Biochemist: The target is a type II toxin-antitoxin system RelE/ParE family toxin from Actinomycetes: MPPQYLSASTGGGSLTSRRWRFYKTRNDKDVVREDLKSLGAGARAAILEAMKRVVRQEHMPYEQESVGNGLFAVRVFFADCTYRLLYSPVGSHDQVLLALHVINKKDRKLPKAAKDLAIERLKDWTVRD

The starting binder is a nanobody: QVQLVESGGGLVQTGGSLRLSCAASGRADSLYATGWFRQAPGKEREFVSSIMLIFNKTFYANSVKGRFTISRDNAKNTVYLQMNSLKAEDTAVYYCAAQNFVSKDPSRQEYYSYWGQGTQVTVSS

The two are predicted to dock like this:
Amino acid sequence: MPPQYLSASTGGGSLTSRRWRFYKTRNDKDVVREDLKSLGAGARAAILEAMKRVVRQEHMPYEQESVGNGLFAVRVFFADCTYRLLYSPVGSHDQVLLALHVINKKDRKLPKAAKDLAIERLKDWTVRD
Amino acid sequence: QVQLVESGGGLVQTGGSLRLSCAASGRADSLYATGWFRQAPGKEREFVSSIMLIFNKTFYANSVKGRFTISRDNAKNTVYLQMNSLKAEDTAVYYCAAQNFVSKDPSRQEYYSYWGQGTQVTVSS
């Protein structure tokens, strides 16, 4: 999925725009997009729509949660499941929300592992280039 | 909104030690990094030390490396600066500062969104 689908950039007179970027490995593998593709189409669409609301700060309070130490989740309820897209705001002149990992409710026995994977990916991002 | 409150400053003799504390309140769980800057009279504010909270990774200015140690207490939302082997040139107002987004350069003061009021450290002979 191209980043511009999730980008919000407005010219003069508007609030500073923010946009999504998806974490990619050092080998340019789009592992977060693969996480999204592993979900059903309905759940994936619901997550993408919630991400649009979050980046524009038009979300409901339940759609964003703090995981601590600057890590956040987009939280979506769909078809009796809870999905989380883990992300962090990353620094630049344009504010970027870096998507790190996607998990669902059936993975509740691995919430630490999912958090750890997101932290590992964020660490990799911070030390590159 | 985040509020930062420094404590632990004071007067100490050369070679002595002080421990500064920076307590964060409000949305402290949104903080990516907390650091210390200092400003001596007539000087520009300079980087001292920082910790990336999510990684527990520390950074130090060359002038304090080996003498100062930054640490954190997650349960209290507090970051500490242990200052040992203090010198006259360490005399300054020390400011706690925090980042609410991930950056690749912890020494840049413009990347810190929240600042405390400062605490005076004076090192005398």
């Amino acid at each position: 999925m191209p980043p511009q689908y999730l980008s919000a950039s407005t010219g003069g007179g508007s609030l500073t725009s923010r946009r999504w970027r998806f974490y990619k490995t050092r080998n340019d593998k789009d592992v977060v997009r693969e996480d999204l593709k592993s979900l059903g189409a309905g759940a994936r669409a619901a997550i993408l729509e919630a991400m649009k609301r979050v980046v524009r700060q038009e979300h409901m309070p339940y759609e964003q949660e703090s995981v601590g130490n600057g890590l956040f989740a987009v939280r979506v309820f769909f078809a009796d499941c809870t999905y989380r897209l883990l992300y962090s705001p990353v620094g630049s002149h344009d504010q970027v929300l870096l998507a790190l990992h996607v998990i669902n409710k059936k993975d509740r026995k691995l919430p630490k592992a999912a958090k750890d994977l997101a932290i590992e990916r964020l660490k990799d991002w911070t030390v590159r280039d | 909104q985040v509020q930062l409150v420094e404590s632990g400053g004071g007067l100490v003799q050369t070679g002595g030690s002080l421990r500064l504390s920076c307590a964060a309140s409000g949305r402290a769980d949104s903080l990516y990094a907390t650091g210390w800057f200092r400003q001596a009279p007539g000087k520009e504010r300079e980087f001292v030390s920082s910790i990336m909270l999510i990684f527990n990774k520390t950074f130090y200015a060359n002038s304090v490396k080996g003498r100062f140690t930054i640490s954190r207490d997650n349960a209290k939302n507090t970051v500490y600066l242990q200052m040992n082997s203090l010198k006259a040139e360490d005399t300054a107002v020390y400011y706690c500062a925090a980042q609410n987004f991930v950056s690749k350069d912890p020494s840049r003061q413009e990347y810190y969104s929240y600042w405390g009021q400062g605490t005076q450290v004076t090192v005398s002979s």

Structural biologist: All the structures and binding outcomes here are computed predictions, not measurements.

Biochemist: The first trial is F55L. How do you rate it as a change to the binder?

Structural biologist: F55, in CDR2, lies against the target's helical residues I119, L122, K123 and T126. The mutation is predicted to be harmful, so the starting design remains the parent. Leucine reaches only K123, and the binder's I54 and R72 lose contacts with target L122 and N69, respectively. Leucine probably covers too little of the helix.

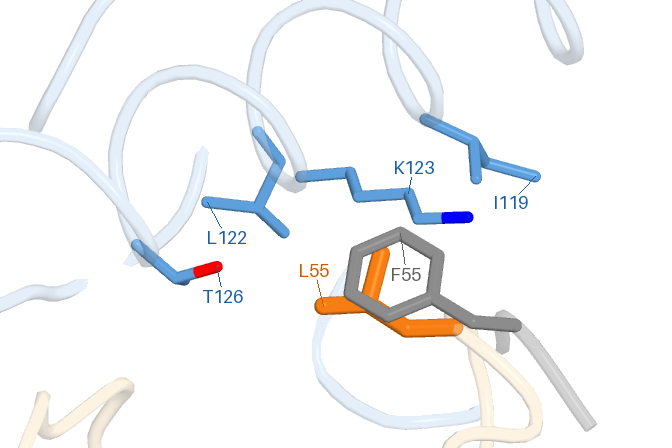
F55L beside target I119, L122, K123 and T126, with the old side chain gray, the new one orange and target residues blue. In every panel, a dashed line is a polar contact in that particular model; only those that persist from model to model count as bonds in the text.

Biochemist: Does V102N/K104D strengthen the binder's hold?

Structural biologist: In CDR3, V102 forms backbone hydrogen bonds with target P89 and G91 and touches V90, L122 and W125. Binder K104 bonds to the target backbone at W125 and R128 and rests against W125 and T126. Predicted binding gets far weaker, and no reliable pose emerges. A polar group in a hydrophobic patch or the reversed charge could be responsible.

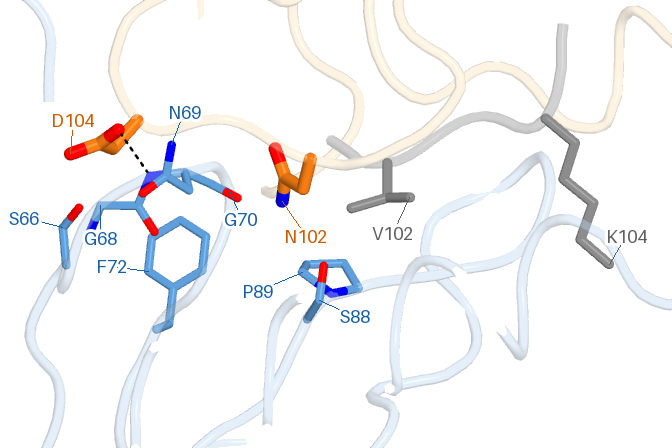
V102N/K104D, with target S66, N69, F72 and P89.

Biochemist: Should I54V go into affinity maturation?

Structural biologist: I54, in CDR2, touches target N69, I119 and L122. Leave it out; it is expected to undermine binding. Valine keeps N69 and I119 but loses L122, suggesting that isoleucine's extra carbon provides useful reach.

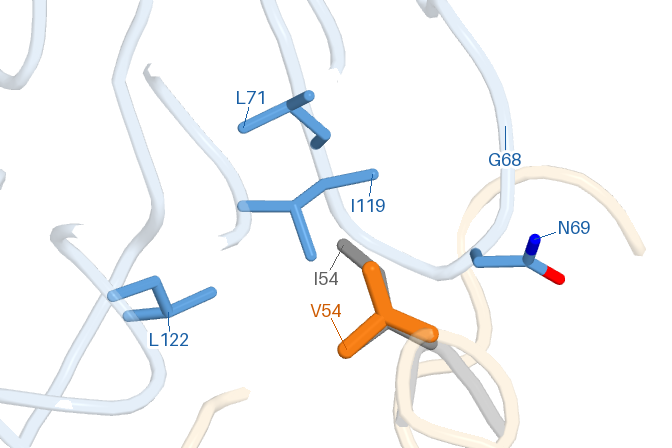
I54V, with target N69, L71, I119 and L122.

Biochemist: How would you rate Y32N?

Structural biologist: Y32, in CDR1, only grazes target N69, G70 and T126. The prediction is most likely neutral, and the parent stays. Asparagine just brushes N69, while binder V102 loses contact with target W125. The tyrosine's light contacts apparently contribute little.

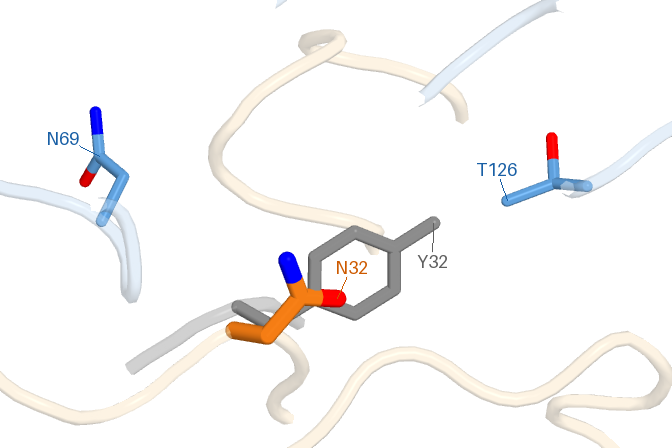
Y32N, with target N69 and T126.

Biochemist: Does F55P tighten the grip on the target?

Structural biologist: It replaces the ring spanning target I119, L122, K123 and T126. Modelled binding becomes far weaker, with no dependable pose. Proline removes the aromatic surface and restricts the backbone, which may also distort CDR2.

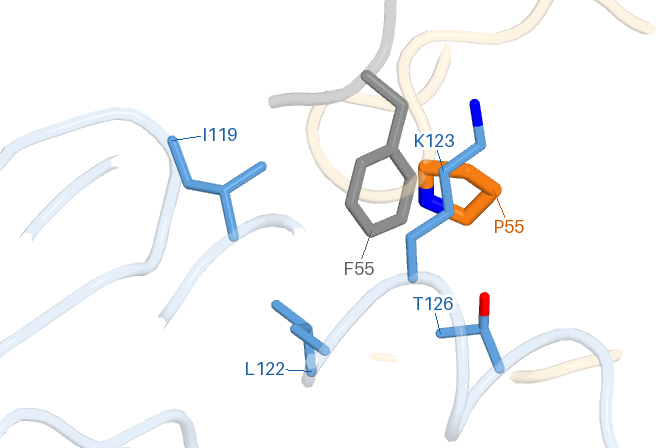
F55P laid onto the parent's pose, with target I119, L122, K123 and T126.

Biochemist: Should D29Q/L31S be taken forward?

Structural biologist: In CDR1, D29 hydrogen-bonds to target S66 and pairs backbones with N69 and G70, while binder L31 pairs with that same glycine. No, the change is predicted to weaken binding. Neither new residue keeps a steady contact. Binder Y32 settles against target G70 and P89, but binder L53, I54 and R72 lose contacts. CDR1 seems to rearrange, though neither mutation can be singled out.

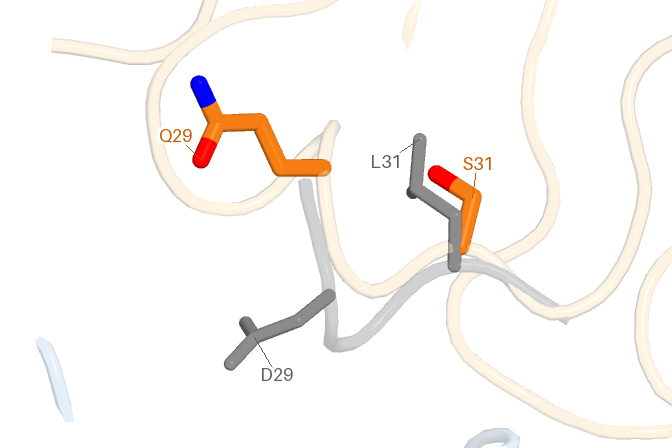
D29Q/L31S, with the parent laid onto the variant's pose.

Biochemist: What is your rating of A28T/M52R?

Structural biologist: Neither A28 in CDR1 nor M52 in CDR2 touches the target consistently. The pair is predicted to be beneficial, and this becomes the parent. T28 still makes no steady contact, but R52 hydrogen-bonds to target T126. Meanwhile binder I54 and F55 lose target L122 and T126, respectively. Arginine's long reach to the threonine plausibly explains the gain, although the mutations aren't tested separately.

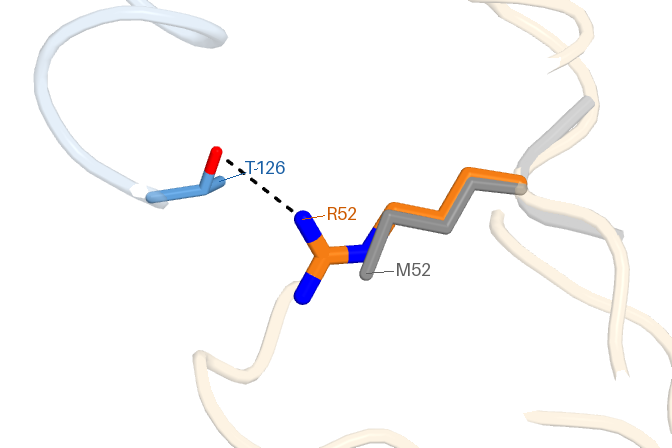
M52R, with target T126.

Biochemist: Does F55S strengthen this parent's hold?

Structural biologist: F55 now covers target I119, L122 and K123. No, computed binding is far weaker, and the binder has no trustworthy placement. Small, polar serine presumably cannot replace a broad hydrophobic ring, which fits the losses with leucine and proline.

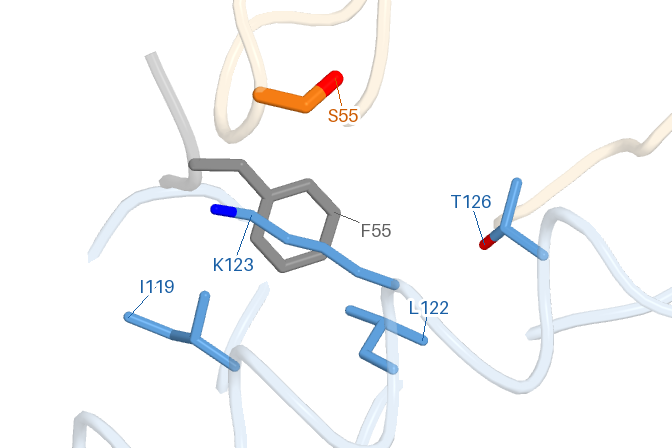
F55S, with target I119, L122, K123 and T126.

Biochemist: Does V102H/K104Y belong in the maturation round?

Structural biologist: Binder V102 pairs with the target backbone at P89 and G91 and meets V90, L122 and W125, while binder K104 engages target W125, T126 and R128. No, the pair is expected to undermine binding severely. The pose is different: H102 contacts target Q64, F72, P89 and D94, and Y104 contacts target R18, V55, Q57 and Q95. The bulky rings may not fit the original site.

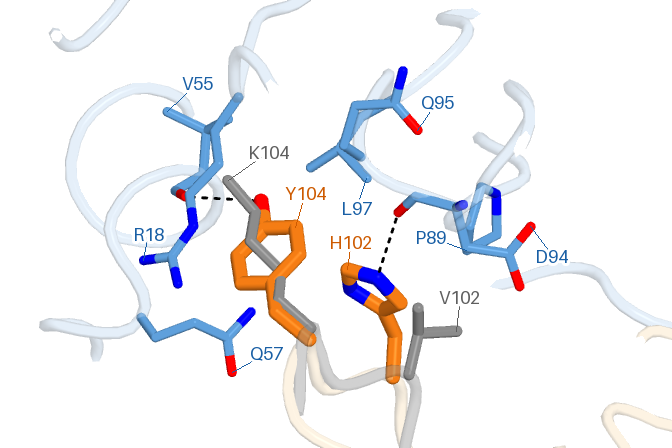
V102H/K104Y, with the parent laid onto the variant's pose near target R18, V55, Q57, P89, D94 and Q95.

Biochemist: How does Y32L rate?

Structural biologist: In this parent, Y32 skims target N69, G70, L122 and T126. The prediction points to harm. Leucine presses against target G70 and P89, and binder F101 gains target V90, but the pose shifts. Binder D29 loses its backbone bonds to target N69 and G70, and I54 loses target L71. Since asparagine is tolerated, the cost probably comes from that displacement rather than the missing ring.

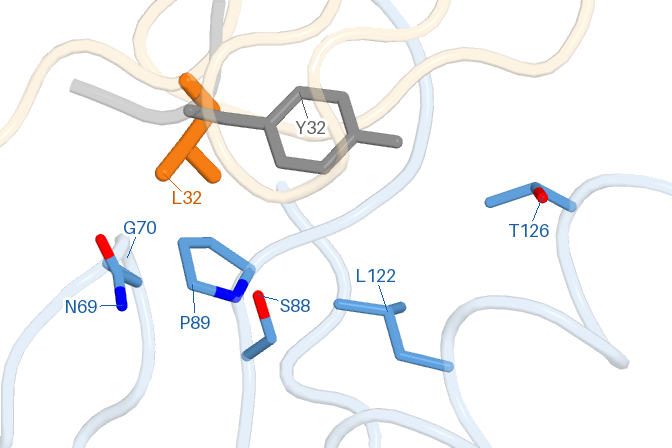
Y32L, with target N69, G70, P89, L122 and T126.

Biochemist: Does L53F make the binder hold more firmly?

Structural biologist: L53, in CDR2, leans on target N69. No, predicted binding weakens. Phenylalanine still meets N69, and CDR1 gains contacts with target S66 and F72, but binder I54 and F55 lose target L71 and L122, respectively. The larger ring may unsettle its neighbours.

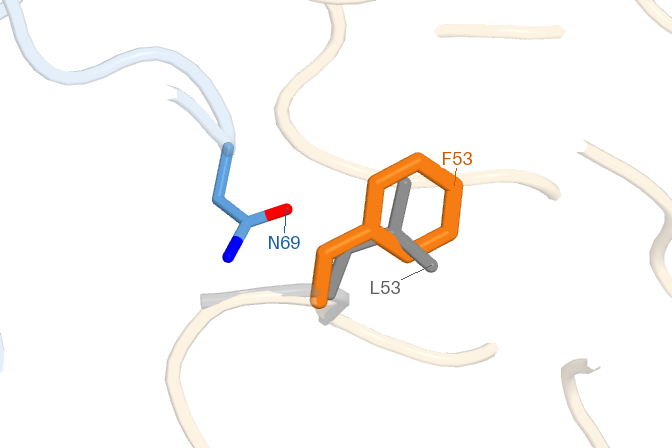
L53F, with target N69.

Biochemist: Should R52Y/F55L go into maturation?

Structural biologist: R52 bonds to target T126, and F55 sits on target I119, L122 and K123. No, modelled binding suffers. Tyrosine makes no lasting contact, and leucine again touches only K123. F55L is already unfavorable alone, so the cost of losing arginine remains uncertain.

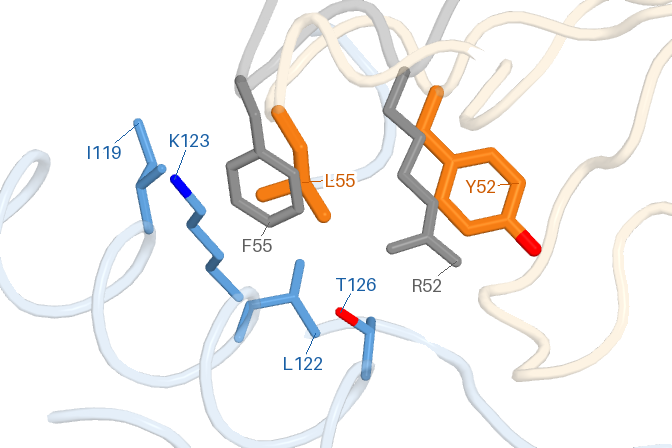
R52Y/F55L, with target I119, L122, K123 and T126.

Biochemist: How do you judge L53H/K104V?

Structural biologist: L53 touches target N69, while K104 lies along target W125 and T126 and bonds to the backbone of W125 and R128. The pair is predicted to be very harmful, leaving no credible pose. Valine's side chain cannot make lysine's hydrogen bonds, which may matter, but histidine could contribute too.

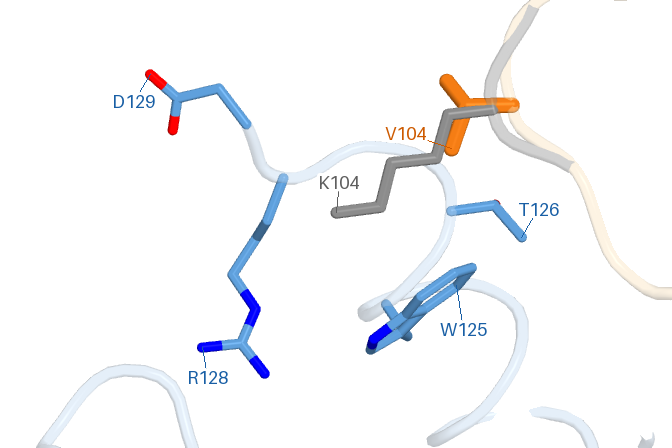
K104V laid onto the parent's pose, with target W125, T126, R128 and D129.

Biochemist: Does V102A strengthen the interaction?

Structural biologist: V102 has backbone bonds to target P89 and G91, plus packing against V90, L122 and W125. Yes, predicted binding strengthens, and this becomes the parent. Alanine gives up L122 and W125 but keeps the backbone bonds and V90, which binder F101 now touches too. A smaller side chain may let CDR3 sit more comfortably against the target strand.

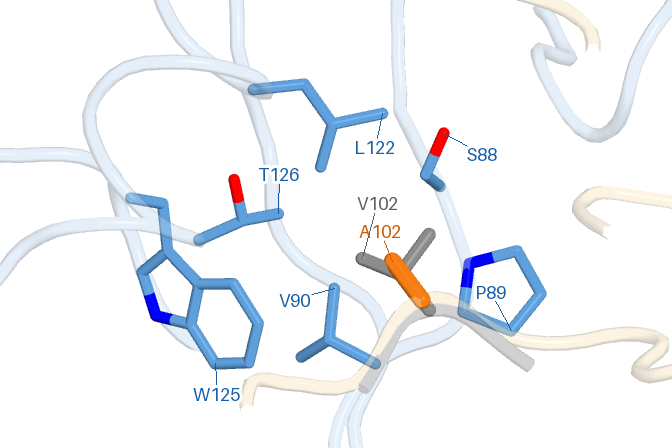
V102A, with target P89, V90, L122 and W125.

Biochemist: Should L31K/F101Y be included?

Structural biologist: L31 now only brushes target N69 and G70, while F101, in CDR3, lies across target P89, V90, G91 and S92. No, the pair is expected to reduce binding. Lysine remains a glancing contact, tyrosine loses S92, and the binder's framework R72 loses its hydrogen bond to target N69. Added polarity at either position could be the cause.

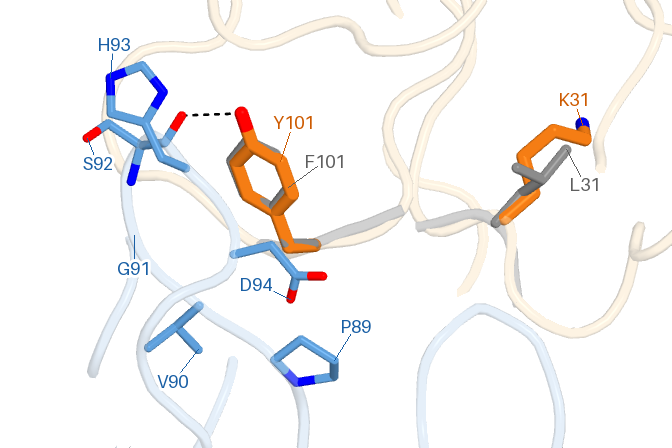
L31K/F101Y, with target P89, V90, G91 and S92.

Biochemist: How would you rate L31D alone?

Structural biologist: Again, L31 makes only light contact with target N69 and G70. The mutation is predicted to be very harmful. Aspartate touches them just as lightly, and binder Y32 gains contacts with target G70 and P89. However, binder D29 loses its backbone bond to target N69, and binder L53 and I54 lose target N69 and L71, respectively. Leucine may support the shape of the binding loops, consistent with the paired trials containing serine or lysine here.

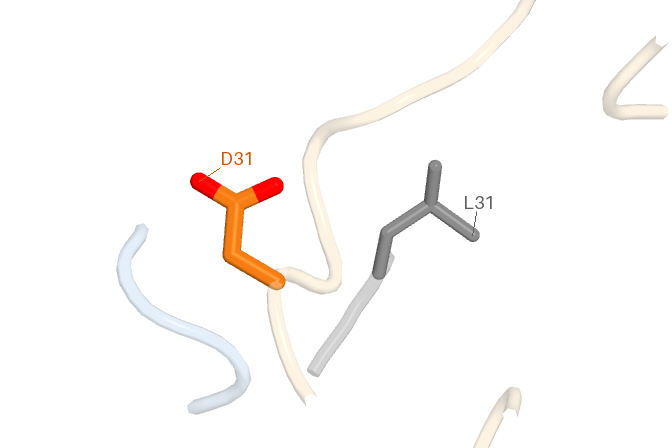
Close-up of L31D in the binder.

Biochemist: Does I54V/A102V improve the hold on the target?

Structural biologist: I54 touches target N69, L71 and I119, while A102 bonds to target P89 and G91 and touches V90. No, computed binding is far weaker. V54 loses target L71, and although V102 regains target L122 and W125, binder L53 and F101 lose target N69 and V90, respectively. Both mutations probably contribute, since valine fares worse at each position in the single comparisons.

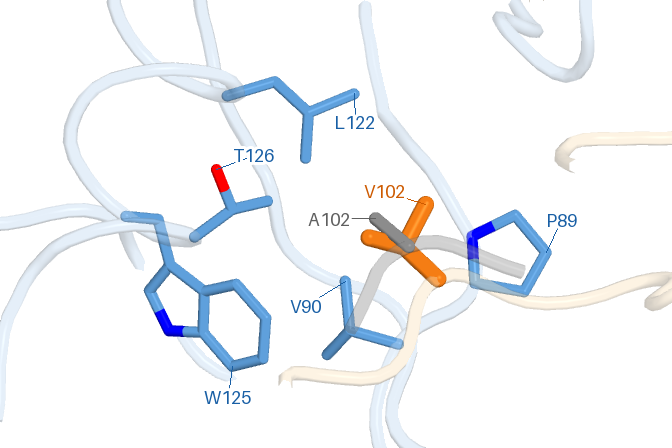
A102V, with target P89, V90, L122 and W125.

Biochemist: Which design comes out best overall?

Structural biologist: The one carrying A28T/M52R/V102A, predicted to bind far better than the start, with a confidently modelled interface: QVQLVESGGGLVQTGGSLRLSCAASGRTDSLYATGWFRQAPGKEREFVSSIRLIFNKTFYANSVKGRFTISRDNAKNTVYLQMNSLKAEDTAVYYCAAQNFASKDPSRQEYYSYWGQGTQVTVSS

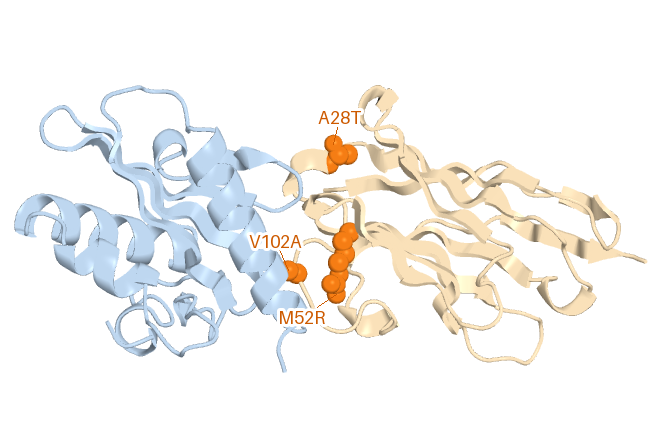
The whole final complex, with the target pale blue, the binder pale orange and the side chains changed by A28T/M52R/V102A as orange spheres.

Biochemist: So what does this target want from a binder?

Structural biologist: In CDR2, the predictions favor phenylalanine at 55 against the target helix at I119, L122 and K123, isoleucine at 54 reaching target L71 and I119, and leucine at 53 beside target N69. Arginine at 52 adds a hydrogen bond to target T126, though its benefit is seen only alongside T28.

In CDR1, they favor keeping D29, which bonds to target S66, N69 and G70, and a hydrophobic leucine at 31, despite its slight contact. Framework R72 also bonds to target N69.

In CDR3, they favor F101 along target P89 to S92, a small alanine at 102 whose backbone pairs with target P89 and G91, and a long, positive lysine at 104 by target W125, T126 and R128. The evidence for binder positions 29, 101 and 104 comes only from paired mutations.

The predictions argue against shrinking binder residues 54 or 55, putting a ring at 53 or leucine at 32, making 31 polar, or combining a larger, polar residue at 102 with loss of K104. Extra contacts seem to offer little when they displace the backbone pairing or hydrophobic packing already in place.